A nanobody at this site on a 2'-5' RNA ligase from Comamonadaceae has to fit three kinds of surface at once: a helix face with small and aliphatic side chains, a strand offering backbone hydrogen bonds, and a loop in which aromatic rings sit beside an acid. The consequences of each mutation are inferred from predicted structures, so both poses and outcomes are computed rather than measured.

Target: MSQLHDLYYFLFPTPLAAETAKRLLQRLQGPCGAGRGEPMSLDRLHITLHYLGRFLNSIPREVIDLALAAGSAMDYEPFGVRLDVLQSRGGFEKGTFGTVELAPQAGAARELRGFQHALGNTMRRMGFAETQIRSHFHPHMTLHYKHERIDPMVVAPVAWTVTQFALVDSLYGLSRHDVLARWSLQARQQAFLDW

Starting binder: QVQLVESGGGLVQAGGSLRLSCAASGLIFIINALGWFRQAPGKEREFVAAIGVNGGTYYADSVKGRFTISRDNSKNTQYLQMNSLKPEDTAVYYCAAKSKVDLPDGGPRTYWGQGTQVTVSS

A model of the two together, with the target as the first chain:
Amino acid sequence: MSQLHDLYYFLFPTPLAAETAKRLLQRLQGPCGAGRGEPMSLDRLHITLHYLGRFLNSIPREVIDLALAAGSAMDYEPFGVRLDVLQSRGGFEKGTFGTVELAPQAGAARELRGFQHALGNTMRRMGFAETQIRSHFHPHMTLHYKHERIDPMVVAPVAWTVTQFALVDSLYGLSRHDVLARWSLQARQQAFLDW
Amino acid sequence: QVQLVESGGGLVQAGGSLRLSCAASGLIFIINALGWFRQAPGKEREFVAAIGVNGGTYYADSVKGRFTISRDNSKNTQYLQMNSLKPEDTAVYYCAAKSKVDLPDGGPRTYWGQGTQVTVSS
Repeated sequence: MSQLHDLYYFLFPTPLAAETAKRLLQRLQGPCGAGRGEPMSLDRLHITLHYLGRFLNSIPREVIDLALAAGSAMDYEPFGVRLDVLQSRGGFEKGTFGTVELAPQAGAARELRGFQHALGNTMRRMGFAETQIRSHFHPHMTLHYKHERIDPMVVAPVAWTVTQFALVDSLYGLSRHDVLARWSLQARQQAFLDW
Repeated sequence: QVQLVESGGGLVQAGGSLRLSCAASGLIFIINALGWFRQAPGKEREFVAAIGVNGGTYYADSVKGRFTISRDNSKNTQYLQMNSLKPEDTAVYYCAAKSKVDLPDGGPRTYWGQGTQVTVSS
């Protein structure tokens, strides 16, 4: 029938960082969330940089090409990410459920925010609408949907060096992310090192 | 996704010159370097020259000082100017392009043309 496609730019944790997040997920699946919550599977953990839109049945080729061009215009060195605040978002009325996420402490996300902003600038240059460019960025990695509210707490950090970002087709209702493209962030090495 | 077409090969006397051209089409914005390789009969393909998107150039020792790689971004074309040609430069010359993006459902990390023959007679 109909298939909805949500197009994103994502960052993915390294395998080691994902293992650390796995321990936190196991704690969140305790009695308070049992049988009603939706934990994020490890292979779907990510930080969303930008949401480019929702498309019915297929993503137009021209949109994919513009997203490839925008991503390919990035010239950015690898940078560190550290997520060590566990907190709820949404569902703030008593008795309602929201998401549980990892986020950085205030001020710790300067390079990630700079990267996300730079990517938005290339998207704007390629002609993406301002509604497709996230101007108010809240960096986070969702661990659980439909979880009871928790108080914010500092936890063992989930941290890695960002060396890649990806263009991802998220197939609504199928719990499936198709990676359409990956870009490597390079140290200042010459482009000719590996033919 | 990226297509490369070489031209300009042919037969030339030792000491002569040729200019090879390579026209690129398709998703050219994914390319971070352009280059030339060559393959003589019975030998493995070897690096000749490369030019990066930043304009940096690199040459194999055997051609340095004799060959010059350049590009014209307005025409999506790169050139290899070959001077002081020697019989040992005889080979099929291949245009190459290196992608800055990994496309898991398509496209190689390196794109190759079909080659153009250069023959240098003594």

Numbering is sequential along each chain, with no antibody scheme applied. Mutations are always in the binder, and each variant is built on and compared with the reference, the best design so far.

For this binder, p.Lys100Asn is predicted to help binding. In CDR3, the lysine only grazes target Ser72, Trp183 and Ser184; asparagine also brushes Met74 and Arg182. These faint contacts explain little, though a short, neutral amide may suit the junction of helix and strand better than a long cation. The variant becomes the reference.

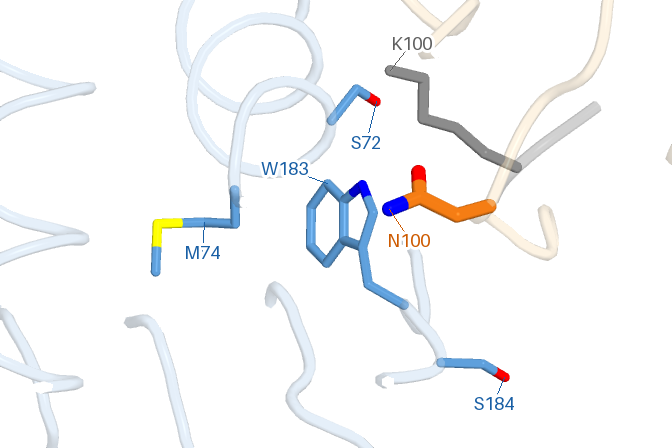
The p.Lys100Asn site with target Ser72, Met74, Trp183 and Ser184, showing the old side chain in gray, the new one in orange and target residues in blue. Throughout, dashed lines are the polar contacts of just the one model drawn; the text counts only contacts that most of the models share.

The bottom line on p.Asn100Asp is much poorer predicted binding. Asparagine's light contacts around target Ser72 and Trp183 give way to a complex that cannot be placed reliably. The two side chains are nearly the same shape, which points to the added charge or the lost amide donor. Asn100 stays.

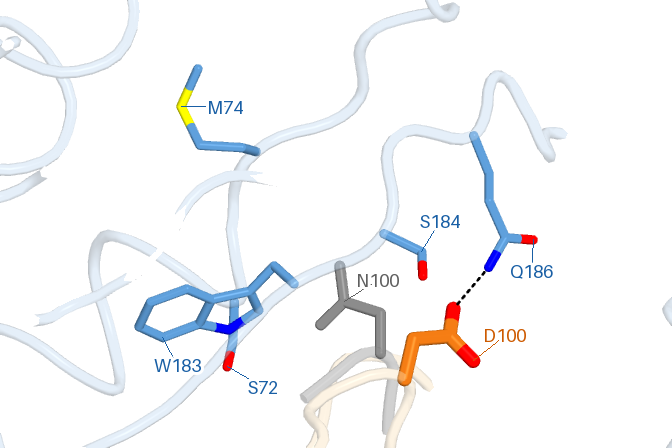
The p.Asn100Asp site with target Ser72, Met74, Trp183, Ser184 and Gln186.

As for p.Phe29Ile, the binder is modelled as binding about as well as before. Either side chain at this CDR1 position rests against target Asp65 and Leu68, so the helix does not seem to require a ring here. Binder Asn100 gains a hydrogen bond to the target's Ser184 backbone without evident benefit. Phe29 is kept.

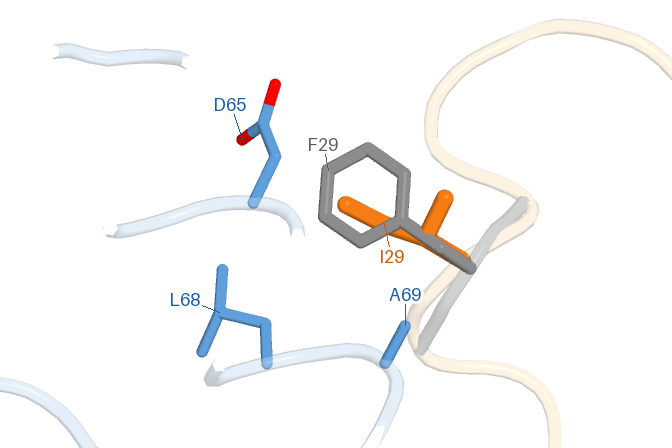
The p.Phe29Ile site with target Asp65, Leu68 and Ala69.

The binder bearing p.Arg109Thr is expected to engage the target less tightly than the reference does. Neither residue at this CDR3 position holds a consistent contact with the target, so the contacts leave the loss unexplained. An effect on loop shape or overall charge is possible. Arg109 remains.

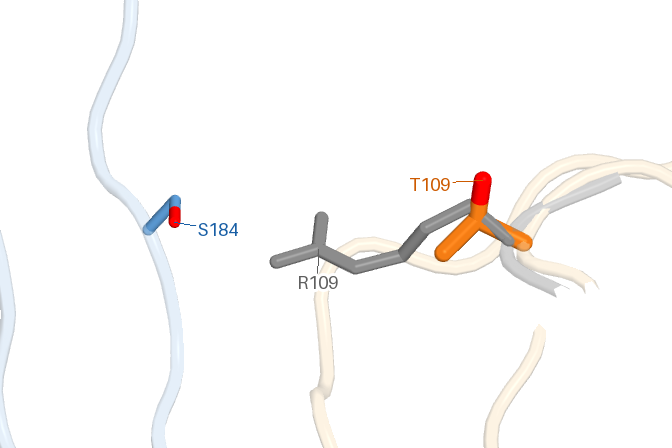
The p.Arg109Thr site with target Ser184.

The entry for p.Leu103Tyr reads: predicted to be far looser than the reference. The CDR3 leucine lies against target Ala181 on the strand, whereas tyrosine leaves it for Leu68 on the helix. New contacts from binder Asn54 to target Asp75 and binder Tyr58 to target Arg188 do not compensate. The ring may be too bulky for leucine's place, and the variant is dropped.

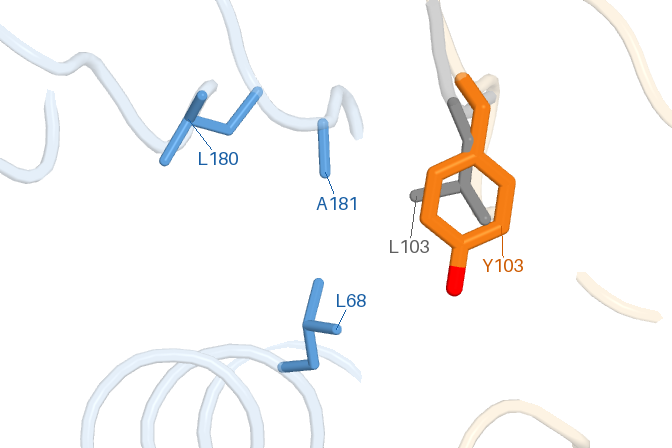
The p.Leu103Tyr site with target Leu68, Leu180 and Ala181.

If p.Gly56Arg is tested, it is expected to come out level with the reference. The CDR2 glycine hardly reaches target Phe192. Arginine forms a salt bridge with target Asp75, which also hydrogen-bonds to binder Asn54, but it approaches the target's positive Arg188. Attraction and repulsion may cancel. Gly56 stays.

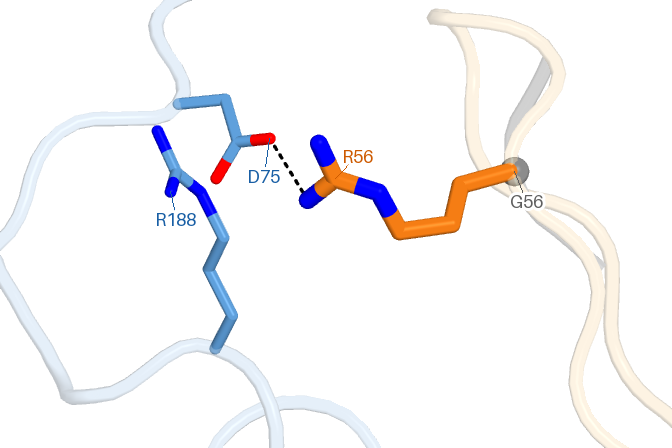
The p.Gly56Arg site with target Asp75 and Arg188.

In this binder, p.Lys98Tyr is predicted to hinder binding severely. The CDR3 lysine hydrogen-bonds to the backbone of target Ala191 and Asp194 while lying against Trp195. With tyrosine, no dependable pose emerges. A rigid ring probably cannot replace a flexible chain that offers both a nonpolar stem and a charged donor tip. Lys98 is retained.

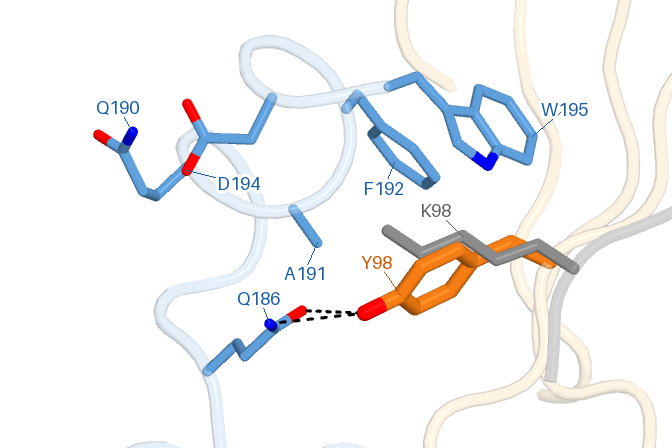
The p.Lys98Tyr site with target Gln186, Gln190, Ala191, Phe192, Asp194 and Trp195.

For p.Gly35Thr, the upshot is much poorer computed binding. This CDR1 glycine is only in glancing contact with target Trp195, and the threonine variant has no trustworthy placement. Glycine's value may be the room it leaves for the indole, which a branched side chain would take up. Gly35 stays.

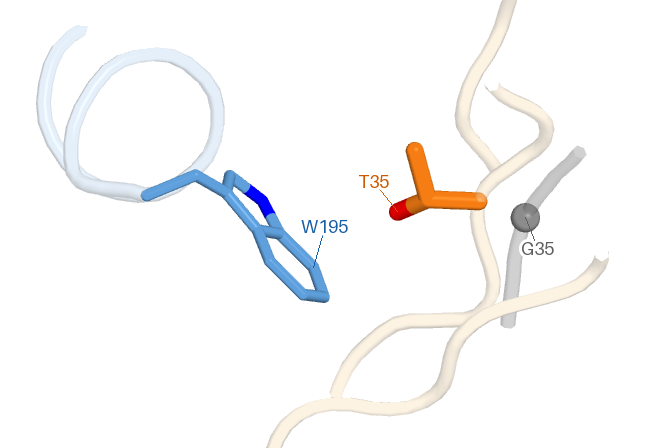
The p.Gly35Thr site with target Trp195.

With p.Leu103Phe, the binder ends up binding worse in the prediction. Phenylalanine keeps leucine's contact with target Ala181 and adds Leu68, while binder Asn54 again bonds to target Asp75. The loss is smaller than with tyrosine, suggesting that the ring fits poorly and a hydroxyl compounds the problem. Leu103 is kept.

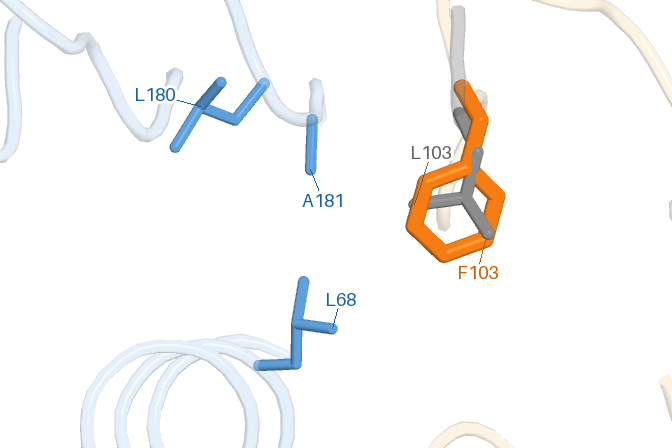
The p.Leu103Phe site with target Leu68, Leu180 and Ala181.

The binder carrying p.Thr110Tyr is modelled as holding the target less tightly than the reference does. Both residues at this CDR3 position touch target Trp195, and tyrosine adds a hydrogen bond to the Asp194 backbone. Binder Asn54 gains target Asp75, but binder Ala33 loses Trp195, so the larger side chain may be nudging the indole from its seat. Thr110 remains.

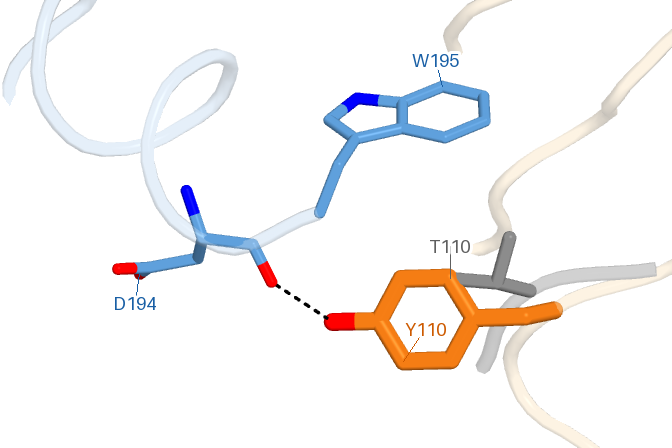
The p.Thr110Tyr site with target Asp194 and Trp195.

The result for p.Pro104Tyr is a binder predicted to be looser than the reference. Tyrosine preserves this CDR3 proline's packing against target Leu180 and adds a main-chain hydrogen bond to it; the bond from binder Asn54 to target Asp75 also appears. These gains do not account for the decline, which may reflect the loss of proline's rigidity. Pro104 stays.

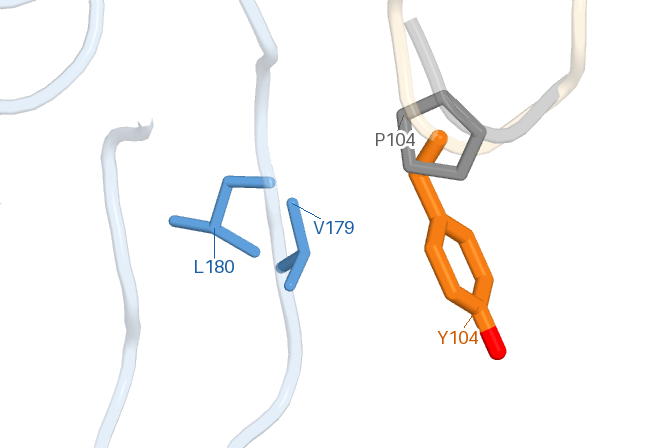
The p.Pro104Tyr site with target Val179 and Leu180.

Put to the test, p.Val101Asp is expected to fall far behind the reference. The CDR3 valine nestles against target Ala181 and Trp183, while the aspartate variant cannot be positioned with confidence. A carboxylate on this nonpolar patch would probably shed water without finding a partner. Val101 is retained.

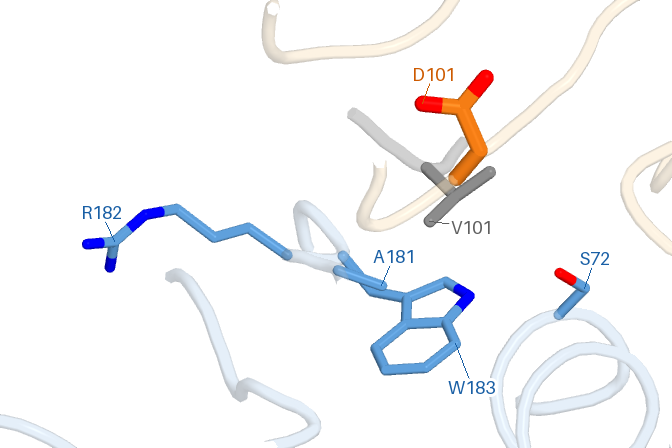
The p.Val101Asp variant laid onto the earlier design's pose, with target Ser72, Ala181, Arg182 and Trp183.

For this binder, p.Ala96Ile is predicted to hinder binding greatly. Both residues, at the base of CDR3, contact target Trp195. Elsewhere, binder Ala33, Asn54 and Tyr58 pick up target Phe192, Asp75 and Gln189, respectively. That rearrangement suggests the extra bulk shifts the target's loop into a poorer fit. Ala96 stays.

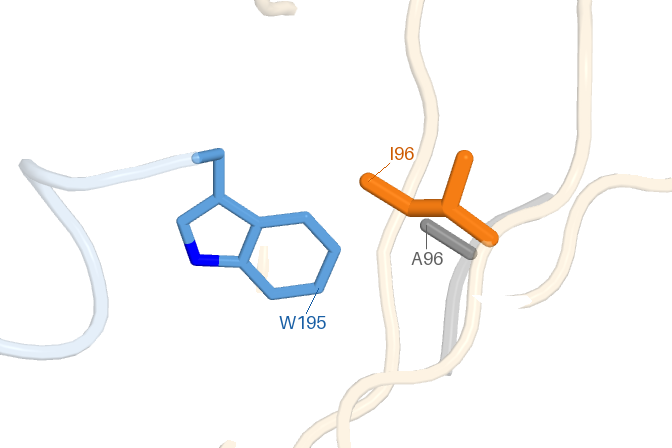
The p.Ala96Ile site with target Trp195.

The bottom line on p.Asp102Thr is improved predicted binding. This CDR3 position keeps its main-chain hydrogen bond with target Arg182 but no longer packs against it, and binder Pro104 loses target Leu180. The contacts do not explain the gain, although threonine's preference for extended backbone conformations may support pairing with the strand. The variant is the new reference.

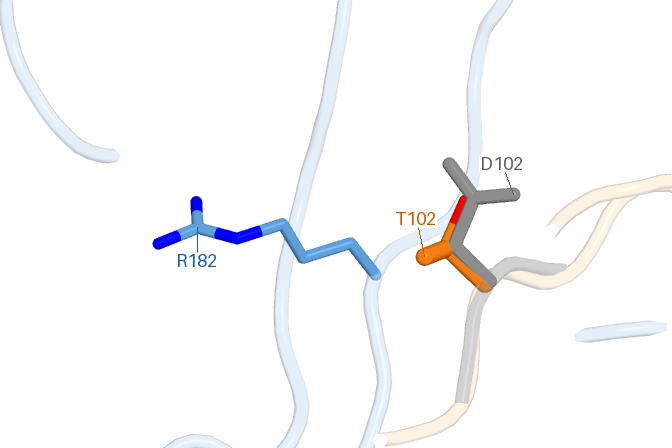
The p.Asp102Thr site with target Arg182.

As for p.Ile30Pro, the binder is computed to bind worse. The CDR1 isoleucine rests on target Leu68 and hydrogen-bonds through its backbone to Ser72. Proline touches both but loses that bond, while binder Asn100 gains one to the Ser72 backbone. Proline's constrained backbone, with no amide hydrogen, is a plausible cause. Ile30 is kept.

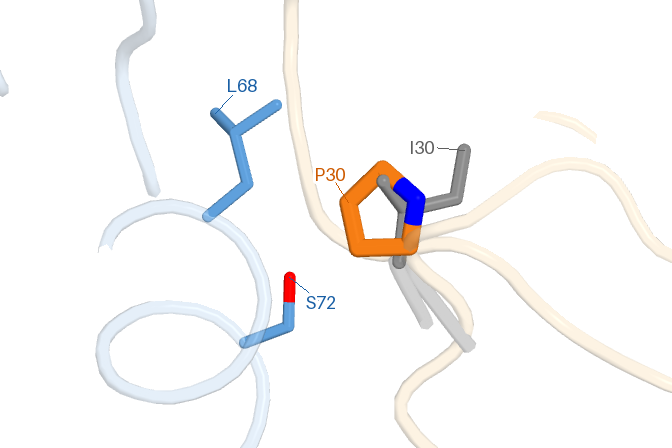
The p.Ile30Pro site with target Leu68 and Ser72.

The binder bearing p.Gly52Lys is predicted to engage the target about as tightly as the reference does. In CDR2, glycine's marginal contact with target Phe192 is replaced by a salt bridge to Asp75, but binder Val53 comes away from target Ala73. The ion pair may only repay the lost packing. Gly52 remains.

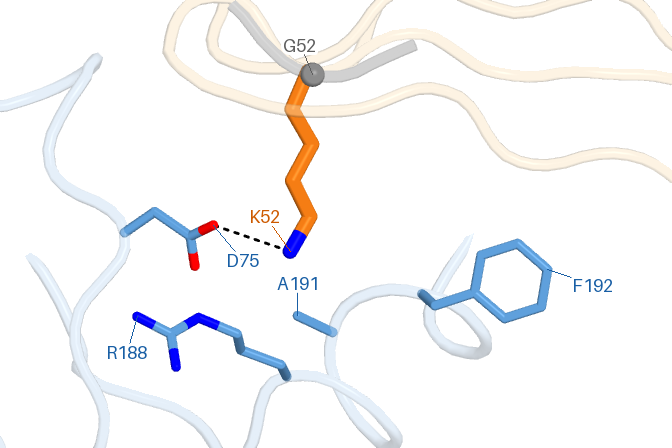
The p.Gly52Lys site with target Asp75, Arg188, Ala191 and Phe192.

The entry for p.Val101Tyr reads: expected to be much looser than the reference. Valine here contacts target Trp183; tyrosine also reaches Leu68 and Ala181. Binder Ile31, Val53 and Asn54 gain helix contacts, but binder Phe29 loses target Asp65 and Leu68, and binder Ala33 loses Trp195. The ring appears to lever the binder out of position. With the aspartate result, this argues for a compact nonpolar residue, and Val101 stays.

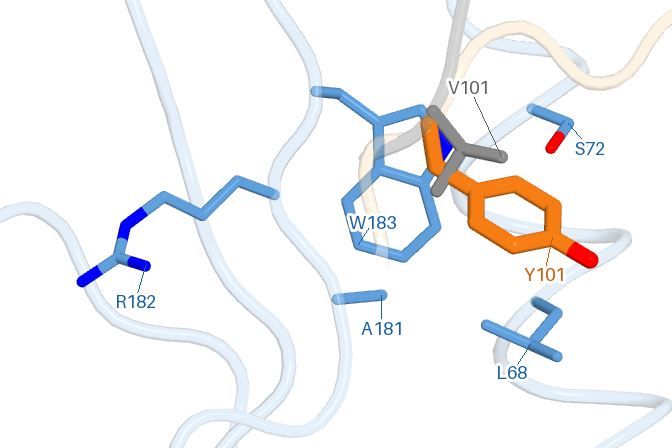
The p.Val101Tyr site with target Leu68, Ser72, Ala181, Arg182 and Trp183.

If p.Asn54Gly is tested, it is predicted to come out ahead of the reference. The CDR2 asparagine's hydrogen bond to the target's Ala73 backbone disappears, and glycine merely skims Ala73, Arg125 and Met126. Binder Ile30 and Val53 gain target Ala69, and binder Ile31 gains Leu68. Meanwhile binder Phe29 leaves the helix and Lys98 loses its bond to target Ala191. Removing the side chain may let these loops settle more favorably against the helix. The mutation is carried forward.

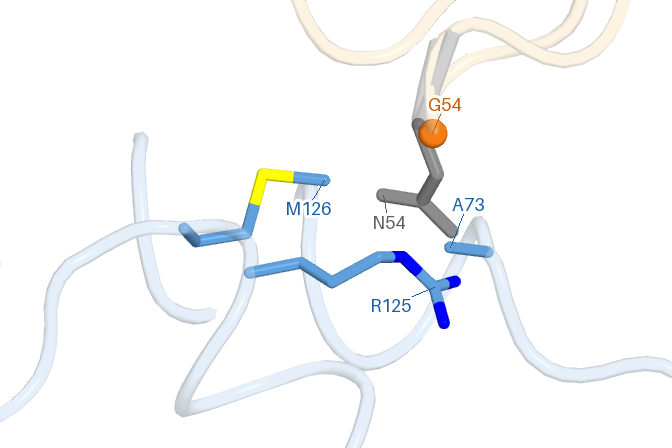
The p.Asn54Gly site, with the old binder laid onto the new pose and target Ala73, Arg125 and Met126 drawn.

The best design overall is p.Asn54Gly/p.Lys100Asn/p.Asp102Thr. It is predicted to bind far better than the starting nanobody, and its interface is modelled with confidence.

Final binder: QVQLVESGGGLVQAGGSLRLSCAASGLIFIINALGWFRQAPGKEREFVAAIGVGGGTYYADSVKGRFTISRDNSKNTQYLQMNSLKPEDTAVYYCAAKSNVTLPDGGPRTYWGQGTQVTVSS

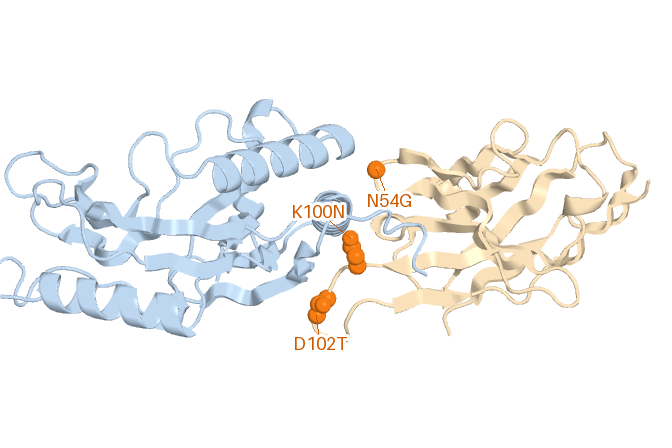
The whole final complex, with the target in pale blue, the binder in pale orange and side chains that differ from the start as orange spheres.

Around target Trp195, the predictions favor an uncrowded pocket formed by binder Ala33, Phe37, Ala96 and Lys98, with glycine at 35 and threonine rather than tyrosine at 110. Lys98 also bonds to the target's Asp194 backbone, and binder Tyr58 covers target Phe192.

Along the strand, they favor compact aliphatic residues: binder Val101 against target Ala181 and Trp183, and binder Leu103 between target Ala181 and Leu68. Binder Thr102 pairs its backbone with target Arg182, and Pro104 and Arg109 are worth keeping despite lacking firm final contacts. On the helix, binder Ile30, Ile31 and Val53 supply nonpolar cover across target Leu68, Ala69, Ser72 and Ala73, with glycine preferred at 54 and neutral Asn100 hydrogen-bonding to target Ser72.

The changes to avoid, on these predictions, are aspartate at binder positions 100 or 101, aromatic rings at 98, 101, 103, 104 or 110, added bulk at 35 or 96, and proline at 30. Salt bridges to target Asp75 bring no net predicted gain, and close fit appears to matter more than additional contacts.